Target, regulatory protein GemA from Clostridiaceae (possibly one domain of it): MMKMNKLSSGQIKKIYASAKELQLDNDLLHTFIFNIVGREHISELTSYEANQVIDELEYKKTGVRKQPYRSNMATDDQIYKIHALERELGWSDNPKRLKGFMRKYCKTDNEKWLTFDKASNLIEALKKVIAREERKVAAQN
Starting binder, a minibinder of 92 residues: MTREERYLLSPEAMRIQARLLLGGGFDAENAIRLARRRFEAGNKEVAARILGRIPMMIHILQREHPDDPELQRRLERDKNMAIEELERILNA

Modelled complex:
Amino acid sequence: MMKMNKLSSGQIKKIYASAKELQLDNDLLHTFIFNIVGREHISELTSYEANQVIDELEYKKTGVRKQPYRSNMATDDQIYKIHALERELGWSDNPKRLKGFMRKYCKTDNEKWLTFDKASNLIEALKKVIAREERKVAAQN
Amino acid sequence: MTREERYLLSPEAMRIQARLLLGGGFDAENAIRLARRRFEAGNKEVAARILGRIPMMIHILQREHPDDPELQRRLERDKNMAIEELERILNA
Repeated sequence: MMKMNKLSSGQIKKIYASAKELQLDNDLLHTFIFNIVGREHISELTSYEANQVIDELEYKKTGVRKQPYRSNMATDDQIYKIHALERELGWSDNPKRLKGFMRKYCKTDNEKWLTFDKASNLIEALKKVIAREERKVAAQN
Repeated sequence: MTREERYLLSPEAMRIQARLLLGGGFDAENAIRLARRRFEAGNKEVAARILGRIPMMIHILQREHPDDPELQRRLERDKNMAIEELERILNA
């Protein structure tokens, strides 16, 4: 099972840096994270959950929420990656191919309505299509 | 260094952490659930640290909000839950 939605090293560093500013030791930091997203270990966080933790830590530091209607929607990086995979598949000349694929796997063809988890699953599904096509080419040789 | 001497944080850090209980970042019930998971995984010291800090955090909040009897009842309940769980873990 792919772990495409795991947190980045930059997010990990930000979480620990913010915790240090708030004087959260490791035990309290994990309690804080568990309270917000229900993950027992930092390594289990999705990238979306890590951003929720980061935003809550920032709120506790400053008292100001940055996004009053925070969404669990796909990130700009995920949208970029989806279209990069579309280009790699040779689908860019027919946008209906990606839209059809999105309807099948995500029940929407509008990327503005993709959630983070659906975008992550879509990315993994596109990678599997690419891998299958590469195996077919390799088998012909 | 002994972990018993380090359950409590500095006074400033304890005040910061106590305010997380009101802001939803540190819920006593969820802290107890995590402490139980740490204890069941064999980490008695981590469980004891999580639970051992809660009574002082609650004490700080009770002093900061003396005129809110509903909050006082909730805080007292949460304090007692944490004390009971800590005693259970330490006696296991």

The site on the target was mostly helical. Its helices supplied Lys20, Leu22, Asp27, Leu28, His30, Thr31, Phe32, Phe34, Asn35, Ile36, Lys60, Lys112 and Trp113, and its loops supplied Gln23, Leu24, Asp25, Glu40, His41 and Asn110. It therefore offered greasy and aromatic surface with both acidic and basic groups around it. All structures and binding outcomes described here were computed; nothing was measured. Each design was built on the running best and compared with it. The starting binder could not be placed on the target with confidence, so the contacts of its residues were unknown.

The first design combined Glu12→Arg and Gln17→Phe, both in the binder's helix 2, with Arg49→Trp in helix 4. What the old side chains touched was unknown. The prediction was a likely poorer binder than the running best, so the starting binder was kept. The new residues had no reliable contacts either, and the result could not be assigned to any one of them.

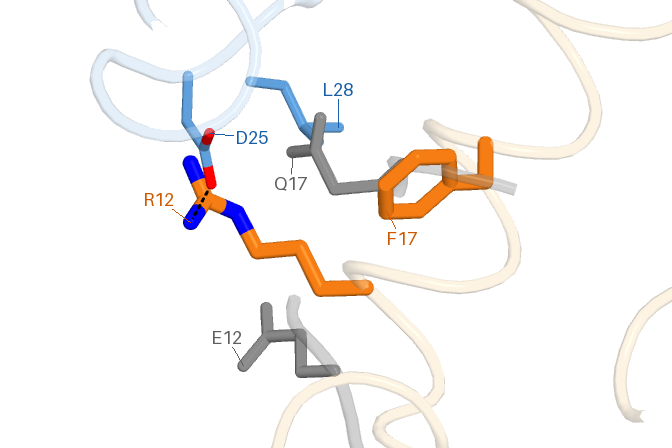
Close-up of Glu12→Arg and Gln17→Phe, with the old side chains in gray, the new ones in orange and the target's residues, including Asp25 and Leu28, in blue. Each close-up shows one of several predicted models, with close polar atoms joined by dashes; only those that persist from model to model count as bonds in the text.

The next design made three conservative substitutions: Leu20→Ile in helix 2, Leu34→Met in helix 3 and Arg49→Lys in helix 4. Again the old contacts were unresolved. With these edits the binder was predicted to bind the target less strongly, and the starting binder stayed in place. No dependable contacts emerged to explain why such mild changes should cost anything.

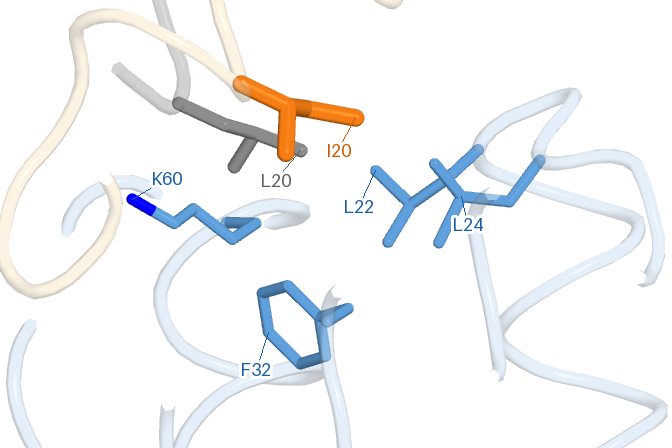
Close-up of Leu20→Ile, with the target's Leu22, Leu24, Phe32 and Lys60 drawn.

Glu12→Arg was then tried with Arg33→Thr in helix 3 and Ile50→Lys in helix 4, all at positions without established contacts. The variant was thought to leave the binder less able to bind the target, and it was set aside. The new contacts were equally uncertain. One possible reason is that Ile50→Lys put a charge where there had been a greasy side chain.

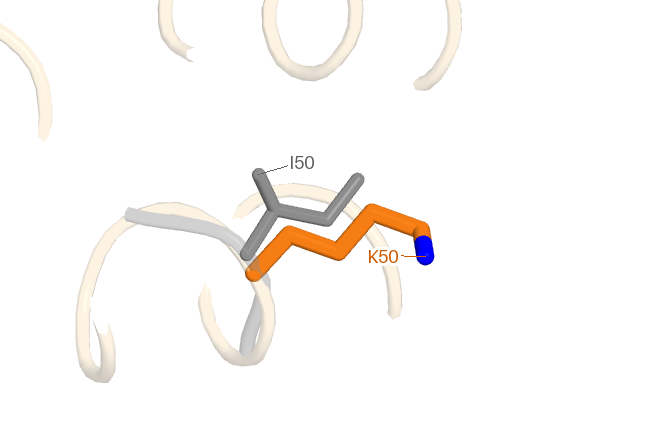
Close-up of Ile50→Lys, with no target residue near enough to be drawn.

Another design joined Ala13→Gly in helix 2, Phe26→Met in the loop between helices 2 and 3, and Leu34→Arg in helix 3. The partners of the old residues were not known. By prediction, the trio may render the binder less potent than the running best, which was unchanged. No firm contacts followed, though a charged Arg is plausibly a poor stand-in for the greasy Leu34.

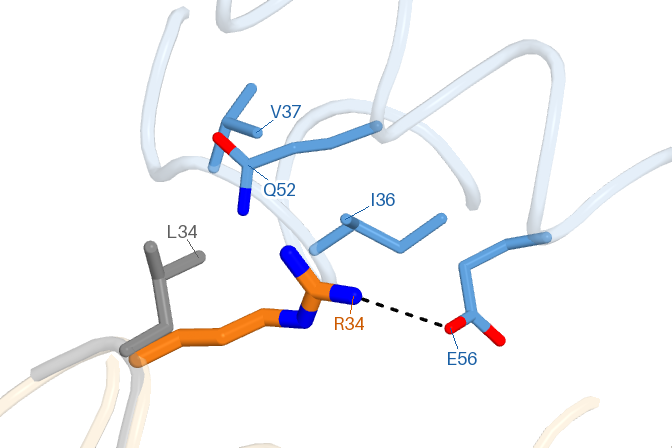
Close-up of Leu34→Arg, with the target's Ile36, Val37, Gln52 and Glu56 drawn.

Four substitutions came next: Gln17→Phe in helix 2, Gly25→Leu in the loop, Asn30→Asp in helix 3 and Lys79→Leu in helix 5. None of the originals had a known partner. One would expect this variant to bind the target more weakly than the running best, and it was not carried forward. The pose remained unclear; replacing a flexible loop glycine with bulky Leu may have contributed.

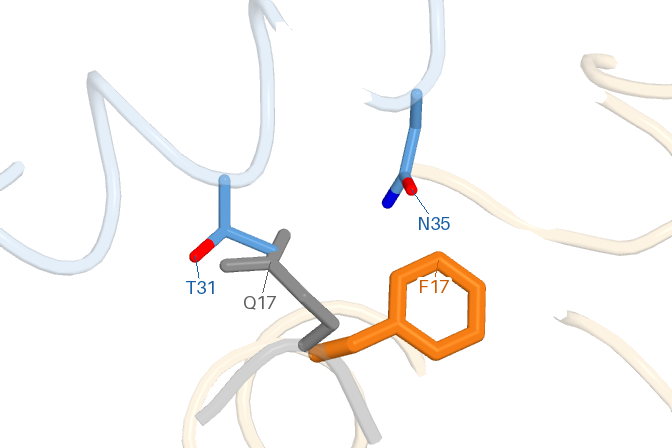
Close-up of Gln17→Phe, with the target's Thr31 and Asn35 drawn.

Asp27→Ile in the loop was combined with Arg38→Ala in helix 3 and Arg53→Tyr in helix 4. The old contacts were undetermined. This was predicted to be a likely poorer binder than the running best, so the starting binder was retained. No trustworthy contacts appeared, but the loss of two positive charges may matter against a site that contains acids.

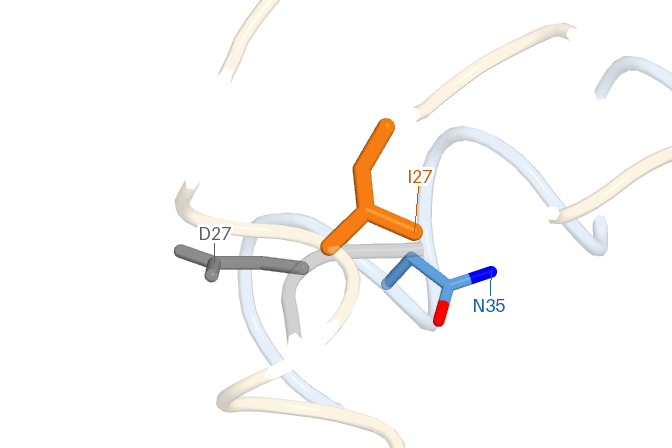
Close-up of Asp27→Ile, with the target's Asn35 drawn.

The following design carried Ala13→Val in helix 2, Phe26→Met in the loop and Arg53→Glu in helix 4, again with no settled contacts beforehand. Edited this way, the binder was predicted to bind the target less strongly, and the running best stood. The new contacts were also unresolved. Arg53→Glu reversed a charge, which could be unfavorable near the target's acidic residues.

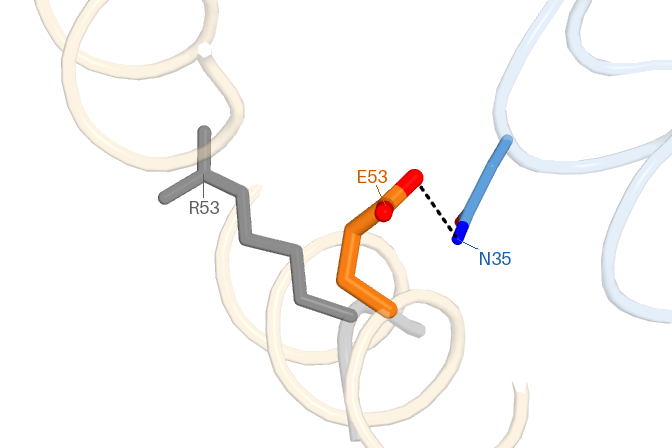
Close-up of Arg53→Glu, with the target's Asn35 drawn.

Leu9→Met in helix 1, Glu12→Ala in helix 2 and Asn30→Asp in helix 3 were tried together. Their earlier contacts were not known. The variant was thought to leave the binder less able to bind the target, and it was dropped. Without a dependable pose, the contacts gave no reason and did not separate the three effects.

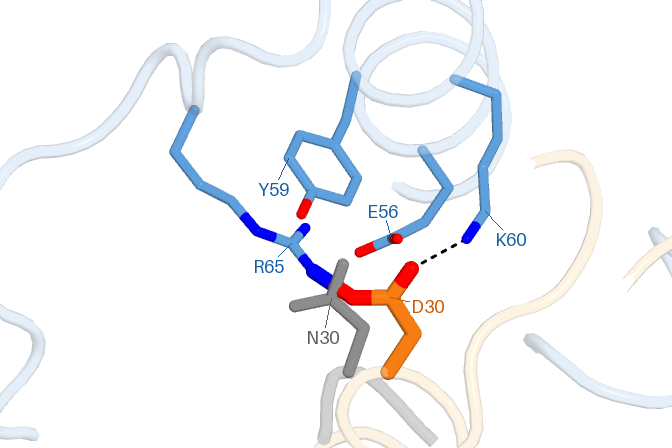
Close-up of Asn30→Asp, with the target's Glu56, Tyr59, Lys60 and Arg65 drawn.

A set of four followed: Leu20→Trp and Gly23→Glu in helix 2, Phe26→Asn in the loop and Asn30→His in helix 3. The old residues' partners were uncertain. The prediction was that this set may render the binder less potent than the running best, so the starting binder remained. No reliable contacts were gained, and the much larger Trp20 may simply have been hard to accommodate.

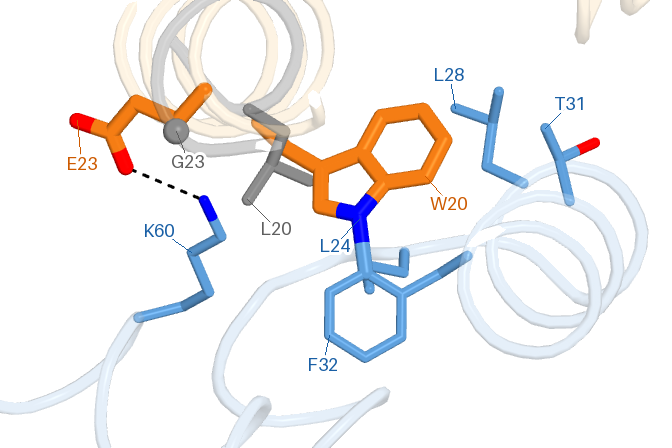
Close-up of Leu20→Trp and Gly23→Glu, with the target's Leu24, Leu28, Thr31, Phe32 and Lys60 drawn.

Asp27→Ser in the loop was paired with Arg38→Phe in helix 3 and Arg53→Gly in helix 4, all three at positions of unknown contact. One would expect this variant to bind the target more weakly than the running best, and it was not adopted. Nothing in the new pose was firm. Both arginine substitutions removed positive charge, a possible disadvantage near acidic target residues.

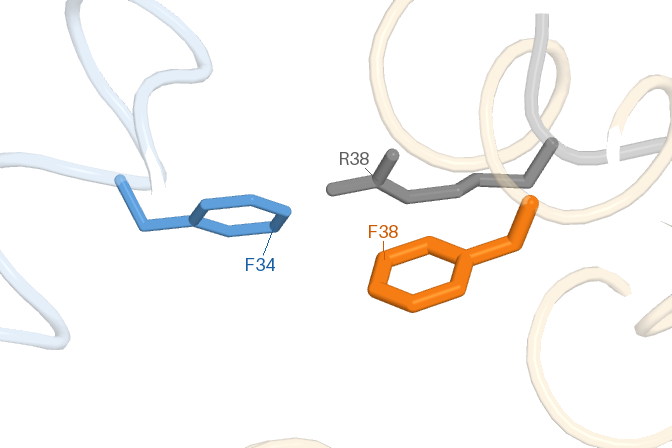
Close-up of Arg38→Phe, with the target's Phe34 drawn.

Ala31→Lys and Arg38→Ile, both in helix 3, were joined by Arg49→Glu in helix 4. Their previous contacts could not be stated. The result was predicted to be a likely poorer binder than the running best, which did not change. The new contacts were no clearer, though Arg49→Glu placed a negative charge where a positive one had been, a plausible liability at this site.

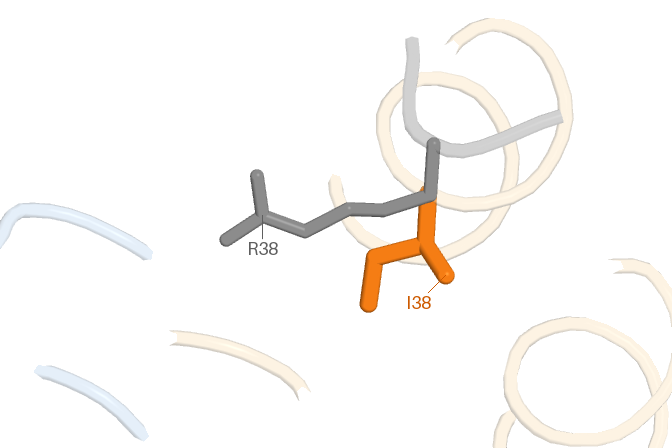
Close-up of Arg38→Ile, with no target residue near enough to be drawn.

The next design changed Gly23→Gln at the end of helix 2, Phe26→Met and Asp27→Glu in the loop, and Arg33→Leu in helix 3. The old contacts were unknown. Edited in this way, the binder was predicted to bind the target more strongly, and it became the running best. A confident interface could now be described. Gln23 hydrogen-bonded to the target's Lys60, and Met26 lay against Leu28 and Thr31. Glu27 formed a salt bridge with Lys112, while its backbone hydrogen-bonded to Asn35. Leu33 sat against Phe34 and Trp113, where a greasy side chain probably suits the aromatic surface better than a charged one. The four contributions could not be separated.

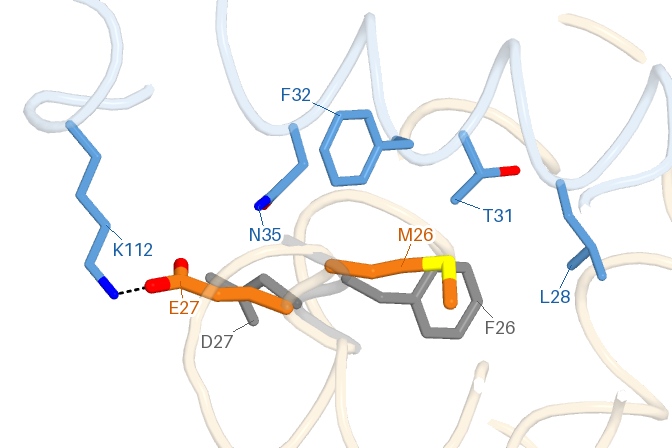
Close-up of Phe26→Met and Asp27→Glu, with the target's Leu28, Thr31, Phe32, Asn35 and Lys112 drawn.

Leu9→Ala in helix 1, Glu12→Gln and Leu20→Gln in helix 2, and Glu27→Lys in the loop were then combined. Leu9 had rested on the target's Leu28, and Leu20 on Phe32 and Lys60; Glu12 had only a marginal contact with Gln23. Glu27 had its salt bridge to Lys112 and its backbone bond to Asn35. The variant was thought to leave the binder far less able to bind the target, so the running best was kept. The confident pose was gone. A likely contributor is Lys27, whose positive charge would face the target's Lys112.

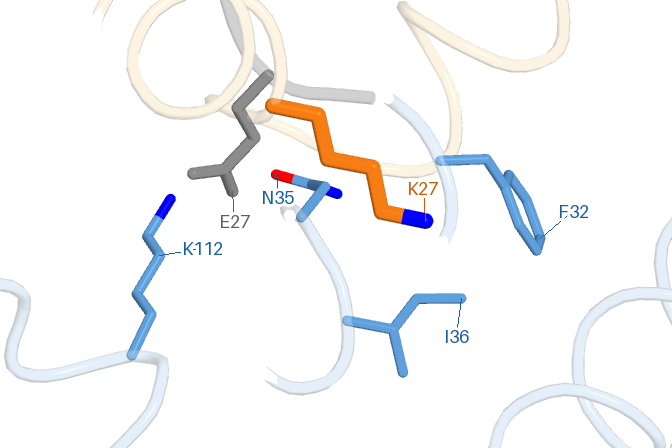
Close-up of Glu27→Lys, with the target's Phe32, Asn35, Ile36 and Lys112 drawn.

Another design made Glu27→His in the loop with Ala31→His and Leu34→Arg in helix 3. Glu27 had the contacts just described, Ala31 was only marginally near Thr31, and Leu34 was packed among the target's His30, Thr31, Phe34 and Glu40. By prediction, this may render the binder much less potent than the running best, and it was rejected. No interface could be assigned with confidence. Replacing acidic Glu27 probably sacrificed its attraction to Lys112, but the other two changes may share the blame.

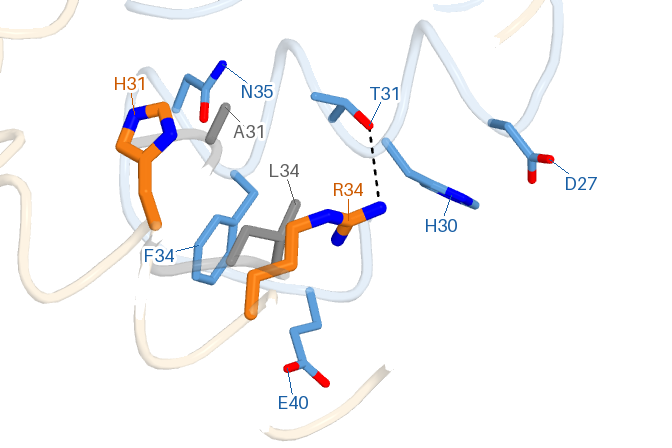
Close-up of Ala31→His and Leu34→Arg, with the target's Asp27, His30, Thr31, Phe34, Asn35 and Glu40 drawn.

Met14→Leu in helix 2, Pro55→Ala in helix 4 and Lys79→Arg in helix 5 came next. None of the three old residues held a lasting contact with the target. One would expect this variant to bind the target much more tightly than the running best, and it was carried forward. The new residues did not touch the target consistently either. Elsewhere, the binder's Leu8 gained contact with Gln23 and Asp25 and its Met57 with Leu28, while Asn30 lost its packing on Asn35. These modest shifts do not explain so large a gain. Alanine is generally easier to fit within a helix than proline, so better folding is one possibility.

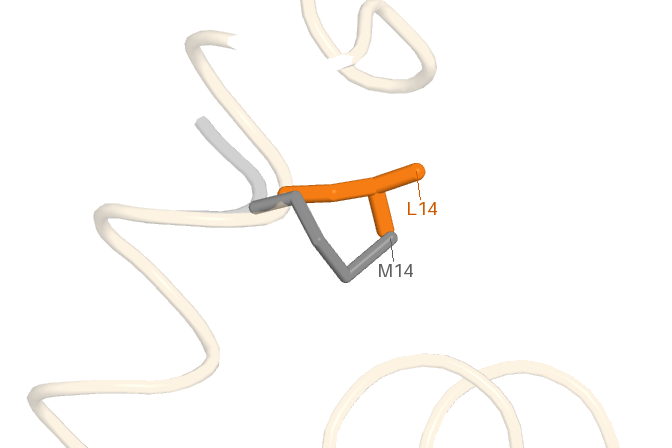
Close-up of Met14→Leu, with no target residue near enough to be drawn.

Arg3→Glu and Leu8→Tyr in helix 1 were combined with Leu22→Glu in helix 2. Leu8 had lain on the target's Gln23 and Asp25; Arg3 and Leu22 had no lasting target contact. The prediction was a likely better binder than the running best, which it replaced. Tyr8 kept both neighbors and added Leu24, perhaps because its larger aromatic ring covers more surface. The neighboring Tyr7, itself unchanged, now packed against Lys20 and hydrogen-bonded to that residue's backbone and to Gln23. Glu3 and Glu22 still made no steady contact, so their share is unknown.

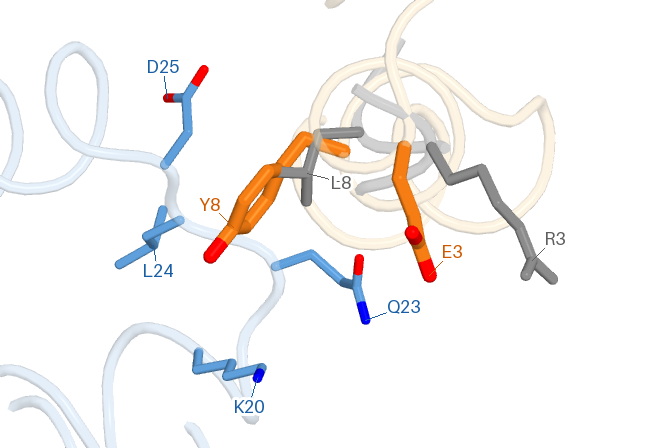
Close-up of Arg3→Glu and Leu8→Tyr, with the target's Lys20, Gln23, Leu24 and Asp25 drawn.

The next design carried Glu4→Asp in helix 1, Leu34→Phe and Arg37→Ala in helix 3, and Arg49→Leu in helix 4. Glu4 had no steady contact. Leu34 packed on the target's His30, Thr31, Phe34 and Glu40; Arg37 lay on Phe34 and Glu40 and formed a salt bridge with Glu40; Arg49 formed one with Asp27. With these edits the binder was predicted to bind the target far less strongly, and the running best was retained. The confident pose disappeared. Removing two arginines that paired with acidic target residues is a likely cause, although Leu34→Phe may also have contributed.

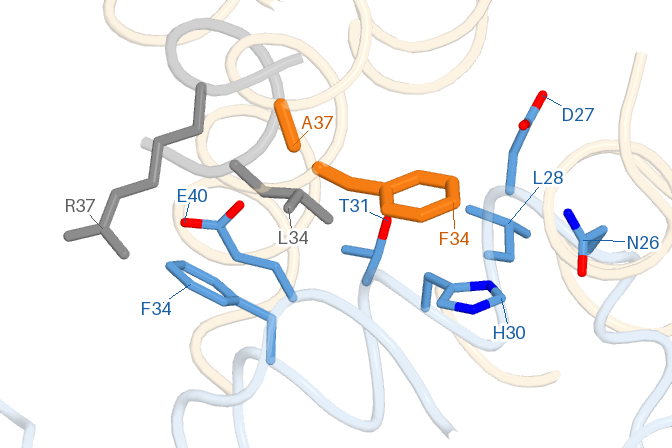
Close-up of Leu34→Phe and Arg37→Ala, with the target's Asn26, Asp27, Leu28, His30, Thr31, Phe34 and Glu40 drawn.

The overall best was therefore the design that introduced Tyr8, predicted to bind far better than the starting binder: MTEEERYYLSPEALRIQARLLEQGGMEAENAILLARRRFEAGNKEVAARILGRIAMMIHILQREHPDDPELQRRLERDRNMAIEELERILNA

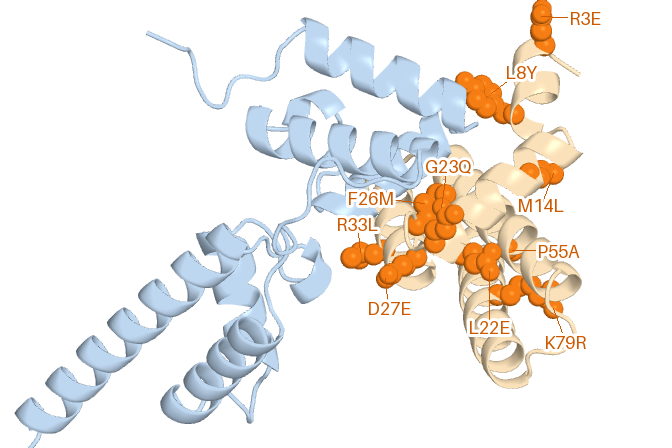
The whole complex of the best design, with the target in pale blue, the binder in pale orange and the side chains that differ from the start as orange spheres.

Taken together, the predictions favor a binder whose middle helices and connecting loop cover the target's greasy patch while charged side chains pair around it. Leu20, Met26, Leu33 and Leu34 of the binder supply the greasy contacts, reaching target residues such as Leu22, Leu24, Leu28, Thr31 and Phe34. Every replacement tried at Leu20 and Leu34 fared worse, though always in company. Met26 is less certain, since it appeared in poorer designs as well as in the improved one.

At binder position 27, the predictions favor an acid facing the target's Lys112; Lys and His there accompanied large losses. Arg37, Arg49 and Arg53 are best kept as positive partners for the target's Glu40, Asp27 and Asp25, respectively. Even Arg49→Lys fell in a poorer group, so charge alone may not suffice. Arg38, which hydrogen-bonds to the backbone of Glu40, also seems worth keeping.

Tyr7 and Tyr8 suit the edge formed by the target's Lys20, Gln23, Leu24 and Asp25, where polar aromatic side chains can both pack and, in Tyr7's case, hydrogen-bond. Gln17 and Asn30 are worth preserving for their polar contacts, and Gly24 and Gly25 for their backbone bonds to Asn35. The changes to avoid are reversed charges opposite the target's acids or Lys112, and charged or oversized replacements at the greasy positions. Because substitutions were always tested in groups, these remain preferences for each position, not isolated effects.